# Side-chain recognition between a nanobody and the phosphocarrier protein NPr

The target was phosphocarrier protein NPr from Shewanella violacea: MTKLERQVTICNKLGLHARAATKLAILASEFDAEITIVQGEKKASAASVLGLLMLETGMGKTITLLGKGQDADAALDAICALVDAKFDEAS

The starting nanobody (VHH), numbered sequentially along its chain, was: QLQLVESGGGLVQAGGSLRLSCTASGSVTEMGWFRQGPGKEREFVAYISVSSGITYYADSVKGRFTISRDNAKNTLYLQMNSLKSEDTAVYYCAAVSYWNGEPYQVWGKGTRVTVSS

The two are predicted to dock like this:
Amino acid sequence: MTKLERQVTICNKLGLHARAATKLAILASEFDAEITIVQGEKKASAASVLGLLMLETGMGKTITLLGKGQDADAALDAICALVDAKFDEAS
Amino acid sequence: QLQLVESGGGLVQAGGSLRLSCTASGSVTEMGWFRQGPGKEREFVAYISVSSGITYYADSVKGRFTISRDNAKNTLYLQMNSLKSEDTAVYYCAAVSYWNGEPYQVWGKGTRVTVSS
Repeated sequence: MTKLERQVTICNKLGLHARAATKLAILASEFDAEITIVQGEKKASAASVLGLLMLETGMGKTITLLGKGQDADAALDAICALVDAKFDEAS
Repeated sequence: QLQLVESGGGLVQAGGSLRLSCTASGSVTEMGWFRQGPGKEREFVAYISVSSGITYYADSVKGRFTISRDNAKNTLYLQMNSLKSEDTAVYYCAAVSYWNGEPYQVWGKGTRVTVSS
């Protein structure tokens, strides 16, 4: 399986709080892909709300997304778009 | 199926202490506490990693709450000291588990903590 990698910076004011983490987990679950989020030494499944909250990712932080599986490229593109759109938050 | 059973909630005076427990019925990789106060969104409280023992706390509870885990009993604890009325909430144990590479989440039913003046 080809392992894909992206970097993206959190740009919404509230960061990766429970609502944003939920949106990301739902989006990731729509793809046939295993997406892992890395920040420093911390690693969490993109499909896990609890794991995402435990990263305590805030505005301005850069995270690494690792993807594998049939839909990995499409999943990574969609997740990056969601982050760039500020998790659909006004700020 | 993985189940989480919380206990230890109750009524306590401001400035007091309370200890919550959560026992998991099966293997977990990470555990944490969330809480939901009246009319508020559920918010992250604290985390512990089973493998590394690393803990993490929300800013609102740092220095007052201590999360810990007894790995042999598969039990998570939250020691809550210097309680304030703002800590009044239903406290939920949460865990992530995996089966055959598939992640899944489990919530406890919650235990109520009421902090009185």

All structures and binding effects were predicted by computation, not measured.

## Glu102Leu/Tyr104Ser/Gln105Leu

With Glu102Leu/Tyr104Ser/Gln105Leu, computed binding went up sharply, and the variant became the reference. The starting nanobody could not be placed reliably on NPr. Now its Leu102 rested against target Ile26, and its Leu105 against target Ala18 and Val49, while Ser104 made no lasting contact. Leucine plausibly suited these nonpolar helical residues better than a polar side chain did, although the three edits could not be weighed separately.

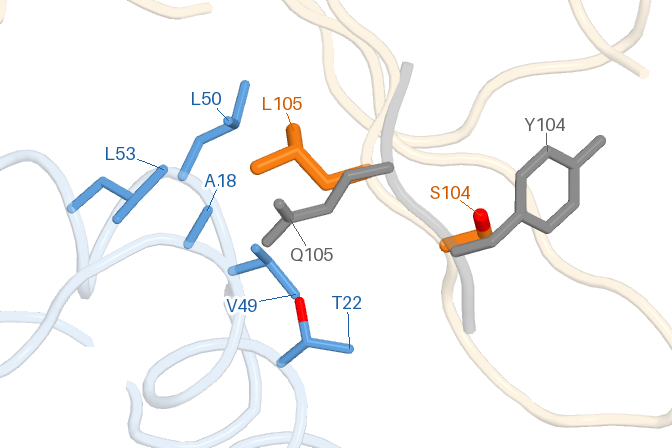
Gln105Leu and Tyr104Ser with target Ala18, Thr22 and Val49, the earlier binder superposed on the new pose (old side chains gray, new ones orange, target residues blue). Only one of the repeated predictions is pictured each time, with dashes for its possible hydrogen bonds; only those that persist from model to model count as bonds in the text.

## Glu30Tyr/Met31Trp/Gly32Ile

Glu30Tyr/Met31Trp/Gly32Ile ranked far lower than the reference and had no well-defined binding mode. Binder Glu30 had hydrogen-bonded to target Ser48 and the backbone of Val49 and Leu50, whereas binder Met31 and Gly32 had only grazed Leu50. A carboxylate suits the exposed backbone NH groups at the start of a helix, so its loss was a likely cause, alongside the added bulk.

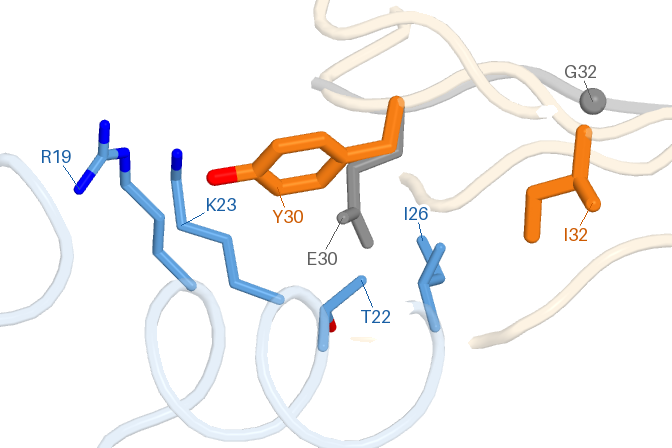
Glu30Tyr and Gly32Ile, overlaid in the new pose, with target Arg19, Thr22, Lys23 and Ile26.

## Glu30Leu/Leu105Val

The calculation strongly disfavored Glu30Leu/Leu105Val and found no dependable arrangement of the complex. Leucine could not accept the hydrogen bonds that binder Glu30 had received from target residues 48 to 50. Valine also offered less reach toward target Ala18 and Val49, so either edit may have contributed.

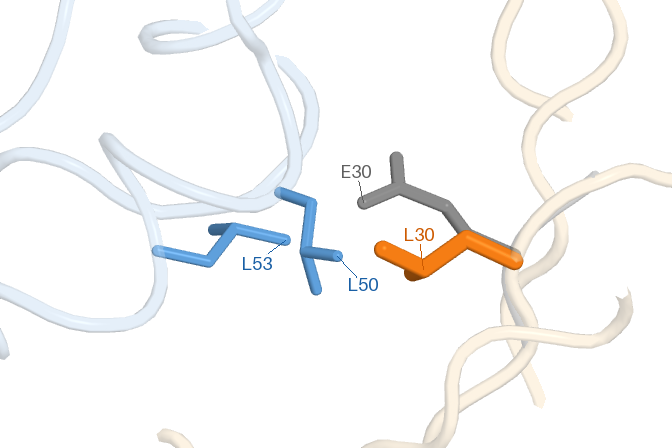
Glu30Leu, overlaid in the new pose, with target Leu50 and Leu53.

## Glu30Asp/Leu105Val

Glu30Asp/Leu105Val made the modelled interaction much weaker. Binder Asp30 kept the hydrogen bond to target Ser48 but lost those to the backbone, suggesting that the charge needed glutamate's extra methylene to reach them. Binder Val105 held target Val49 but not Ala18. Elsewhere, binder Tyr47, Val96 and Leu102 lost their respective contacts with target Gly51, Val49 and Ile26, while binder Ala94 settled against target Leu50.

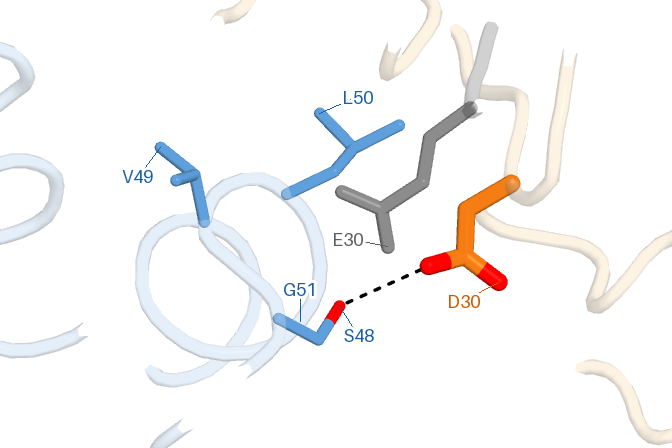
Glu30Asp with target Ser48, Val49, Leu50 and Gly51.

## Met31Gln/Tyr98Leu/Pro103Tyr

Met31Gln/Tyr98Leu/Pro103Tyr left computed binding essentially unchanged and was not retained. Binder Tyr103 preserved proline's contacts with target Ile26 and Val49, adding one with Ala25 and a hydrogen bond to Ser29. Binder Gln31 still brushed target Leu50, and Leu98 gave up a marginal contact with target Ala47. Binder Phe34 and Phe44 came away from target Leu50 and Glu56, respectively, and binder Glu43 no longer lay near the like charge of Glu56. Gains and losses may have cancelled.

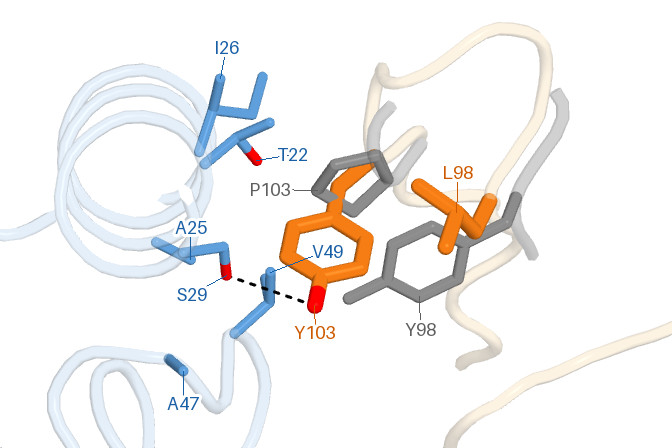
Pro103Tyr and Tyr98Leu with target Ala25, Ile26, Ser29, Ala47 and Val49.

## Tyr98Leu/Trp99Val

The predicted effect of Tyr98Leu/Trp99Val was positive, and both edits entered the reference. In the binder's CDR3 loop, Tyr98 had only skimmed target Ala47, and Trp99 had had no consistent partner. Neither replacement made a persistent contact with NPr, so the contacts did not explain the gain.

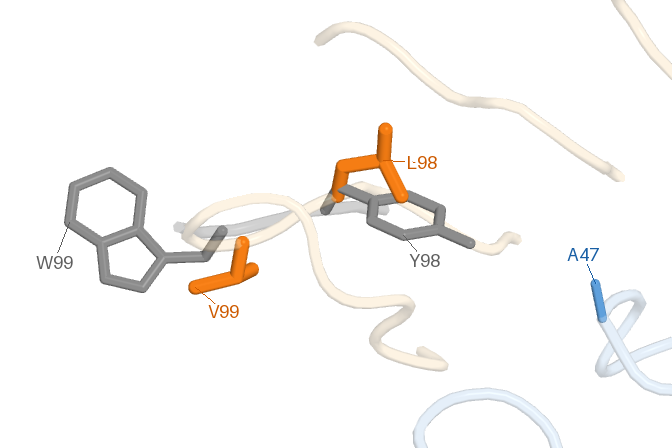
Tyr98Leu and Trp99Val with target Ala47.

## Gly32Met/Tyr47Met/Pro103Ser

Gly32Met/Tyr47Met/Pro103Ser sent computed binding down steeply, and the nanobody docked differently. Binder Tyr47 had covered target Leu50, Gly51 and Met54, but methionine reached only Leu50. Binder Pro103 had lain against target Ala25, Ile26 and Val49, whereas serine merely grazed target Glu34, Ser45 and Ala47. Losing both rings probably cost more than binder Met32 recovered by meeting target Val49.

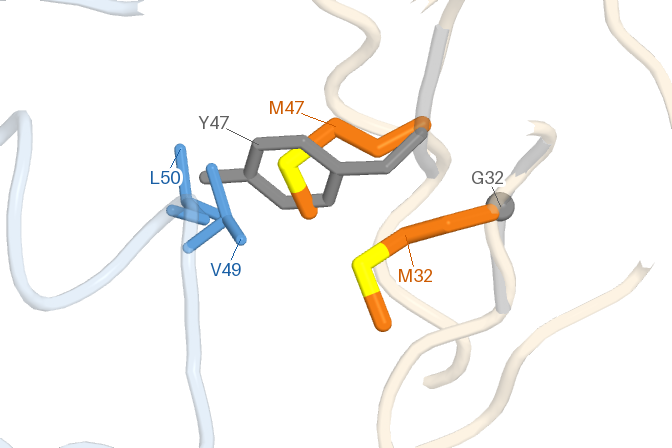
Tyr47Met and Gly32Met, overlaid in the new pose, with target Val49 and Leu50.

## Glu30Phe/Ala94Tyr

Glu30Phe/Ala94Tyr was heavily disfavored by the calculation, leaving the binding geometry uncertain. Phenylalanine could not reproduce the hydrogen bonds between binder Glu30 and target Ser48, Val49 and Leu50. Binder Ala94 had been just within reach of Leu50, and a tyrosine there may have crowded the interface.

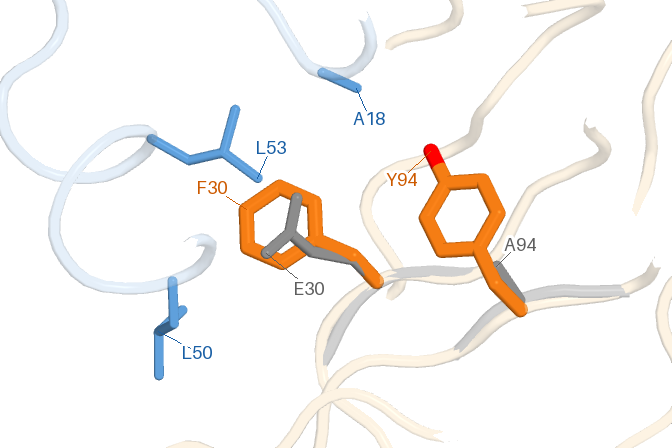
Glu30Phe and Ala94Tyr, overlaid in the new pose, with target Ala18, Leu50 and Leu53.

## Glu30Ser/Leu105Phe

The Glu30Ser/Leu105Phe variant ranked much lower. Binder Phe105 kept target Ala18 and Val49 and extended to Leu50 and Leu53, although binder Pro103 lost Val49. Binder Ser30 made none of glutamate's hydrogen bonds and scarcely reached target Leu50. Broader nonpolar contact apparently could not make up for the polar anchor.

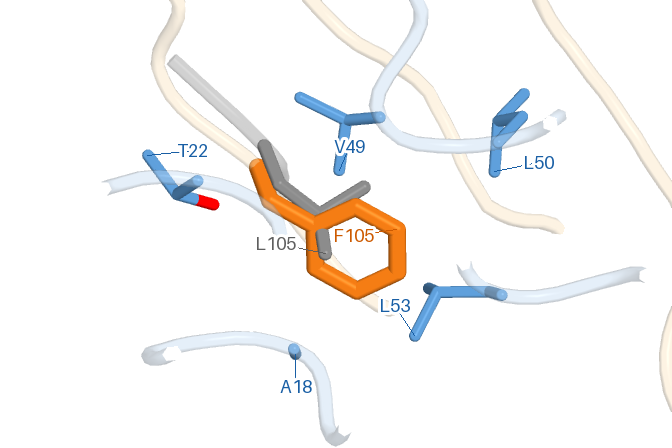
Leu105Phe with target Ala18, Val49, Leu50 and Leu53.

## Met31Glu/Leu105Gln

For Met31Glu/Leu105Gln, the predicted effect was strongly negative. Binder Gln105 hydrogen-bonded to target Thr22 and the Ala18 backbone but lost Val49, while binder residue 31 stayed peripheral. Binder Tyr47 exchanged its packing against target Gly51 and Met54 for a hydrogen bond to Ser48, and target Leu50 lost binder Phe34 while gaining Ala94. Binder Asp59 also approached the like-charged target Glu41. The new hydrogen bonds seemed a poor trade for nonpolar packing, though the added charge at position 31 may also have mattered.

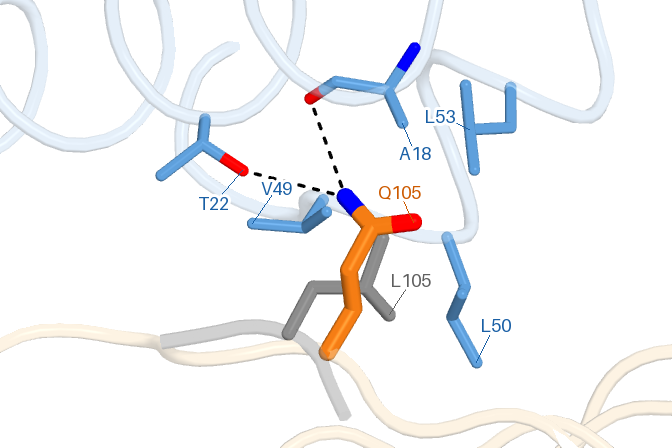
Leu105Gln with target Ala18, Thr22 and Val49.

## Ser49Asp/Ser51Gly/Ile54Ser

Ser49Asp/Ser51Gly/Ile54Ser ranked slightly higher and became the reference. These positions, in the binder's CDR2 region, had no stable contact with NPr before or after the edits. The contacts therefore offered no reason for the small gain.

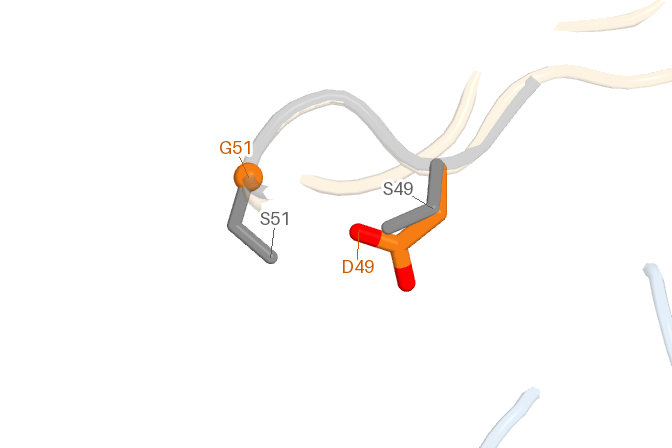
Ser49Asp and Ser51Gly, with no target residue near enough to be drawn.

## Glu30Met/Ala94Trp/Leu105Ser

After Glu30Met/Ala94Trp/Leu105Ser, the modelled interaction became far weaker, and no reliable complex emerged. Methionine had roughly glutamate's length but lacked the carboxylate that had engaged target residues 48 to 50. Serine removed the leucine surface facing target Ala18 and Val49, and tryptophan added bulk where alanine had bordered Leu50. Any of these could have contributed.

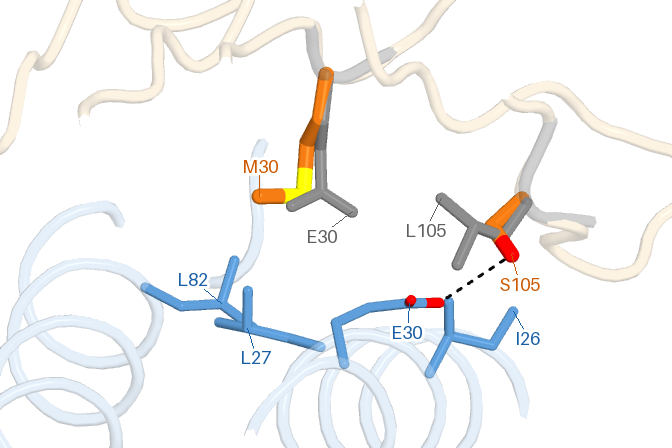
Glu30Met and Leu105Ser, overlaid in the new pose, with the target's Ile26, Leu27, Glu30 and Leu82.

## Tyr56Phe/Leu102Ser/Leu105Val

With Tyr56Phe/Leu102Ser/Leu105Val, computed binding went down. Binder Phe56 only brushed target Met54, against which tyrosine had packed, and binder Val105 made just glancing contacts with target Ala18, Thr22, Val49 and Leu50. Binder Ser102 still met target Ile26, but Phe34 lost target Leu50. Looser packing at several sites was the likely explanation.

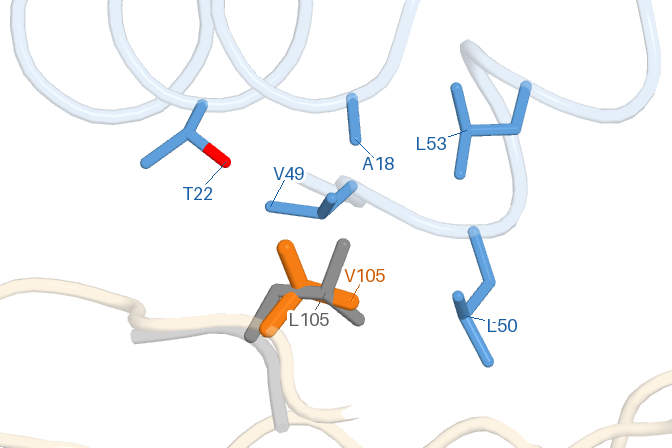
Leu105Val with target Ala18, Thr22, Val49 and Leu50.

## Met31Gln/Ser97Arg/Ser104Ala

Met31Gln/Ser97Arg/Ser104Ala had a roughly neutral predicted effect, and the reference stood. Binder Gln31 touched target Leu50 as lightly as methionine had, while binder positions 97 and 104 remained without regular partners on NPr. Their place outside the core of the interface probably accounted for the tolerance.

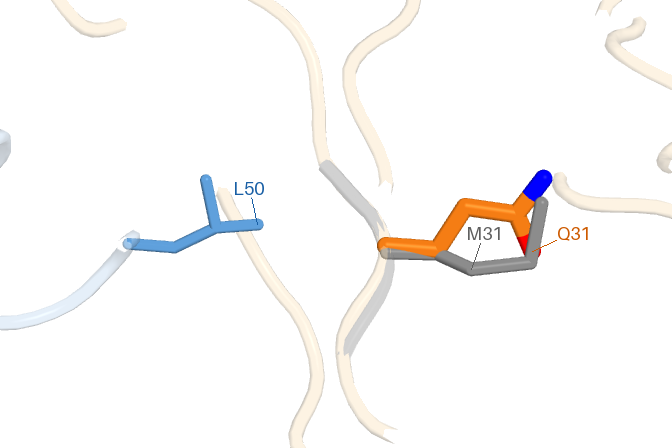
Met31Gln with target Leu50.

## Ala94Tyr/Val96Phe/Pro103Leu

Ala94Tyr/Val96Phe/Pro103Leu ranked far lower and adopted another binding mode. Binder residue 96 moved from target Val49 and Leu50 to His17 and Leu53, and binder Tyr94 also met Leu53. Binder residue 103 left target Ala25, Ile26 and Val49 for Glu56 and Gly58. The larger side chains may not have fitted together in the original arrangement.

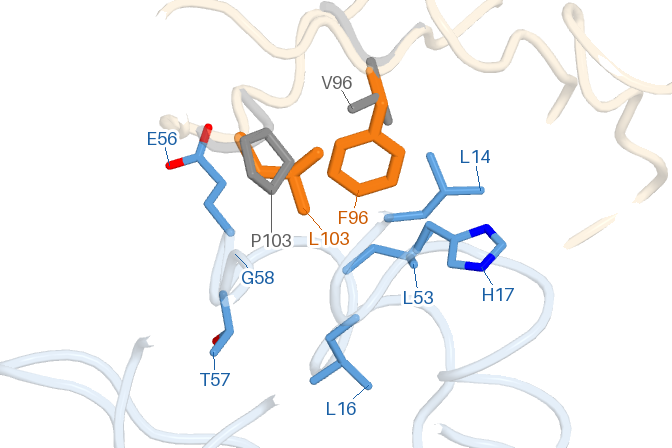
Pro103Leu and Val96Phe, overlaid in the new pose, with target His17, Leu53, Glu56 and Gly58.

## Met31Tyr/Ala94Lys/Pro103Trp

Met31Tyr/Ala94Lys/Pro103Trp had a large negative predicted effect, with no trustworthy placement of the nanobody. In the reference geometry, binder Lys94 would have brought a charge near nonpolar target Leu50, and Trp103 would have replaced a compact ring against target Ala25, Ile26 and Val49. Since tyrosine had been tolerated at position 103, a larger ring there was not a sufficient explanation.

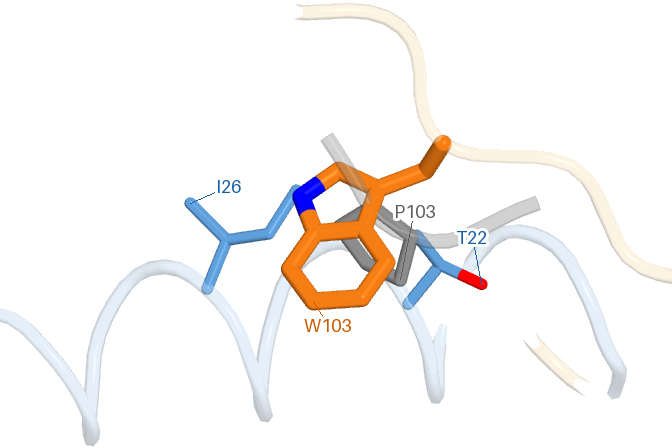
Pro103Trp, overlaid in the new pose, with target Thr22 and Ile26.

## Tyr47Asn/Val96Trp

Tyr47Asn/Val96Trp was strongly disfavored by the calculation, and its orientation on NPr was unresolved. Asparagine lacked the broad face that binder Tyr47 had presented to target Leu50, Gly51 and Met54. Tryptophan may also have overfilled the space that binder Val96 had occupied beside target Val49 and Leu50.

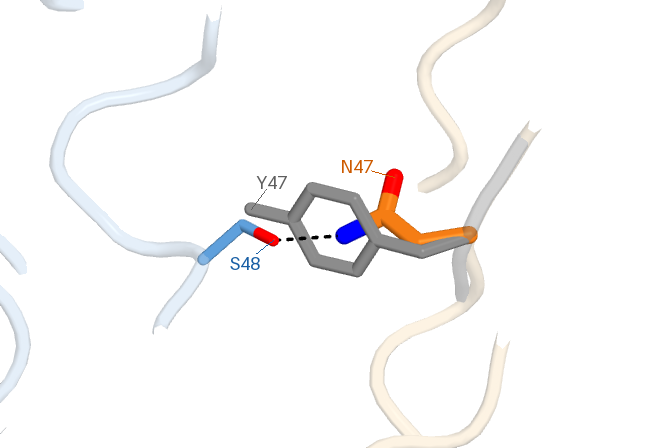
Tyr47Asn, overlaid in the new pose, with target Ser48.

## Gly51Ser/Leu98Ile/Leu102Glu

Gly51Ser/Leu98Ile/Leu102Glu ranked about level with the reference and was not kept. Binder Glu102 still lay against target Ile26, presumably through its methylene groups, and binder positions 51 and 98 remained without steady contacts. Binder Tyr47 and Tyr56 lost target Met54 at no evident net cost. The tolerance of glutamate suggested that the first variant had owed more to its edits at 104 or 105 than to Glu102Leu.

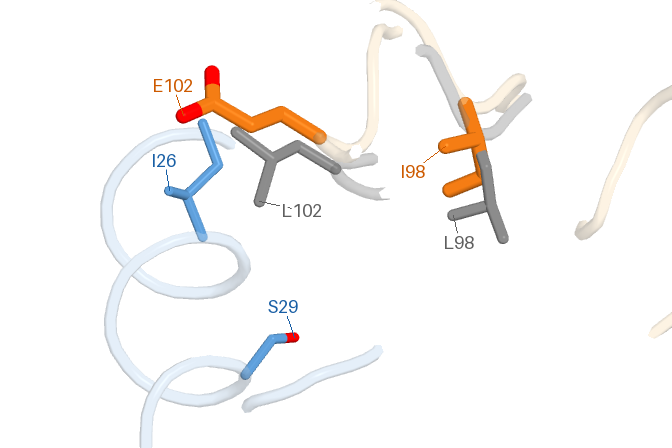
Leu102Glu and Leu98Ile with target Ile26 and Ser29.

## The final design

The best design carried Ser49Asp/Ser51Gly/Ile54Ser/Tyr98Leu/Trp99Val/Glu102Leu/Tyr104Ser/Gln105Leu. It ranked far higher than the starting nanobody, and its interface was predicted with confidence.

Its sequence was: QLQLVESGGGLVQAGGSLRLSCTASGSVTEMGWFRQGPGKEREFVAYIDVGSGSTYYADSVKGRFTISRDNAKNTLYLQMNSLKSEDTAVYYCAAVSLVNGLPSLVWGKGTRVTVSS

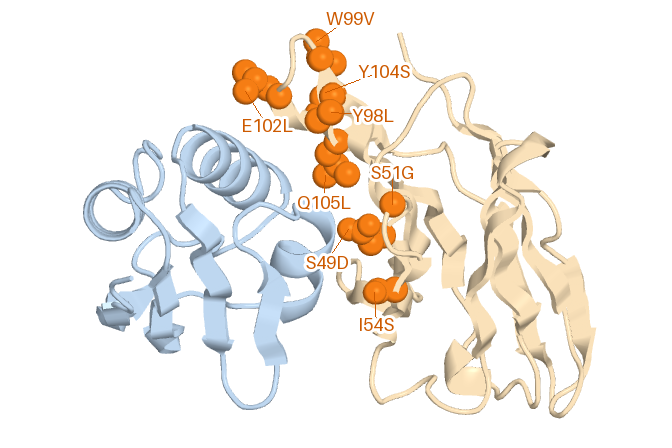
The final complex, with NPr pale blue, the nanobody pale orange and side chains that differ from the start as orange spheres.

## What NPr wanted from a binder

The predictions favored a polar anchor surrounded by close nonpolar packing. The anchor was binder Glu30, whose carboxylate reached target Ser48 and the backbone of Val49 and Leu50. Every variant that replaced it, even with aspartate, ranked far lower, although each carried other edits too.

Around it, the preferred binder side chains were aliphatic: Leu105 against target Ala18 and Val49, Val96 against target Val49 and Leu50, and Pro103 against target Ala25, Ile26 and Val49. The binder's aromatic Tyr47 covered target Leu50, Gly51 and Met54, with binder Tyr56 also on Met54. Binder Phe34, Phe44 and Trp107, never edited, completed the contact with target Leu50, Leu53, Met54 and Glu56.

The calculation tolerated binder Gln31, Glu102 and Tyr103, and favored the pair Leu98 and Val99 for reasons the contacts did not reveal. It disfavored variants with bulky residues at binder positions 32, 94 or 96, without the ring at 47, or with a shorter or polar side chain at 105. Extra hydrogen bonds brought no predicted gain when nonpolar packing was lost along with them.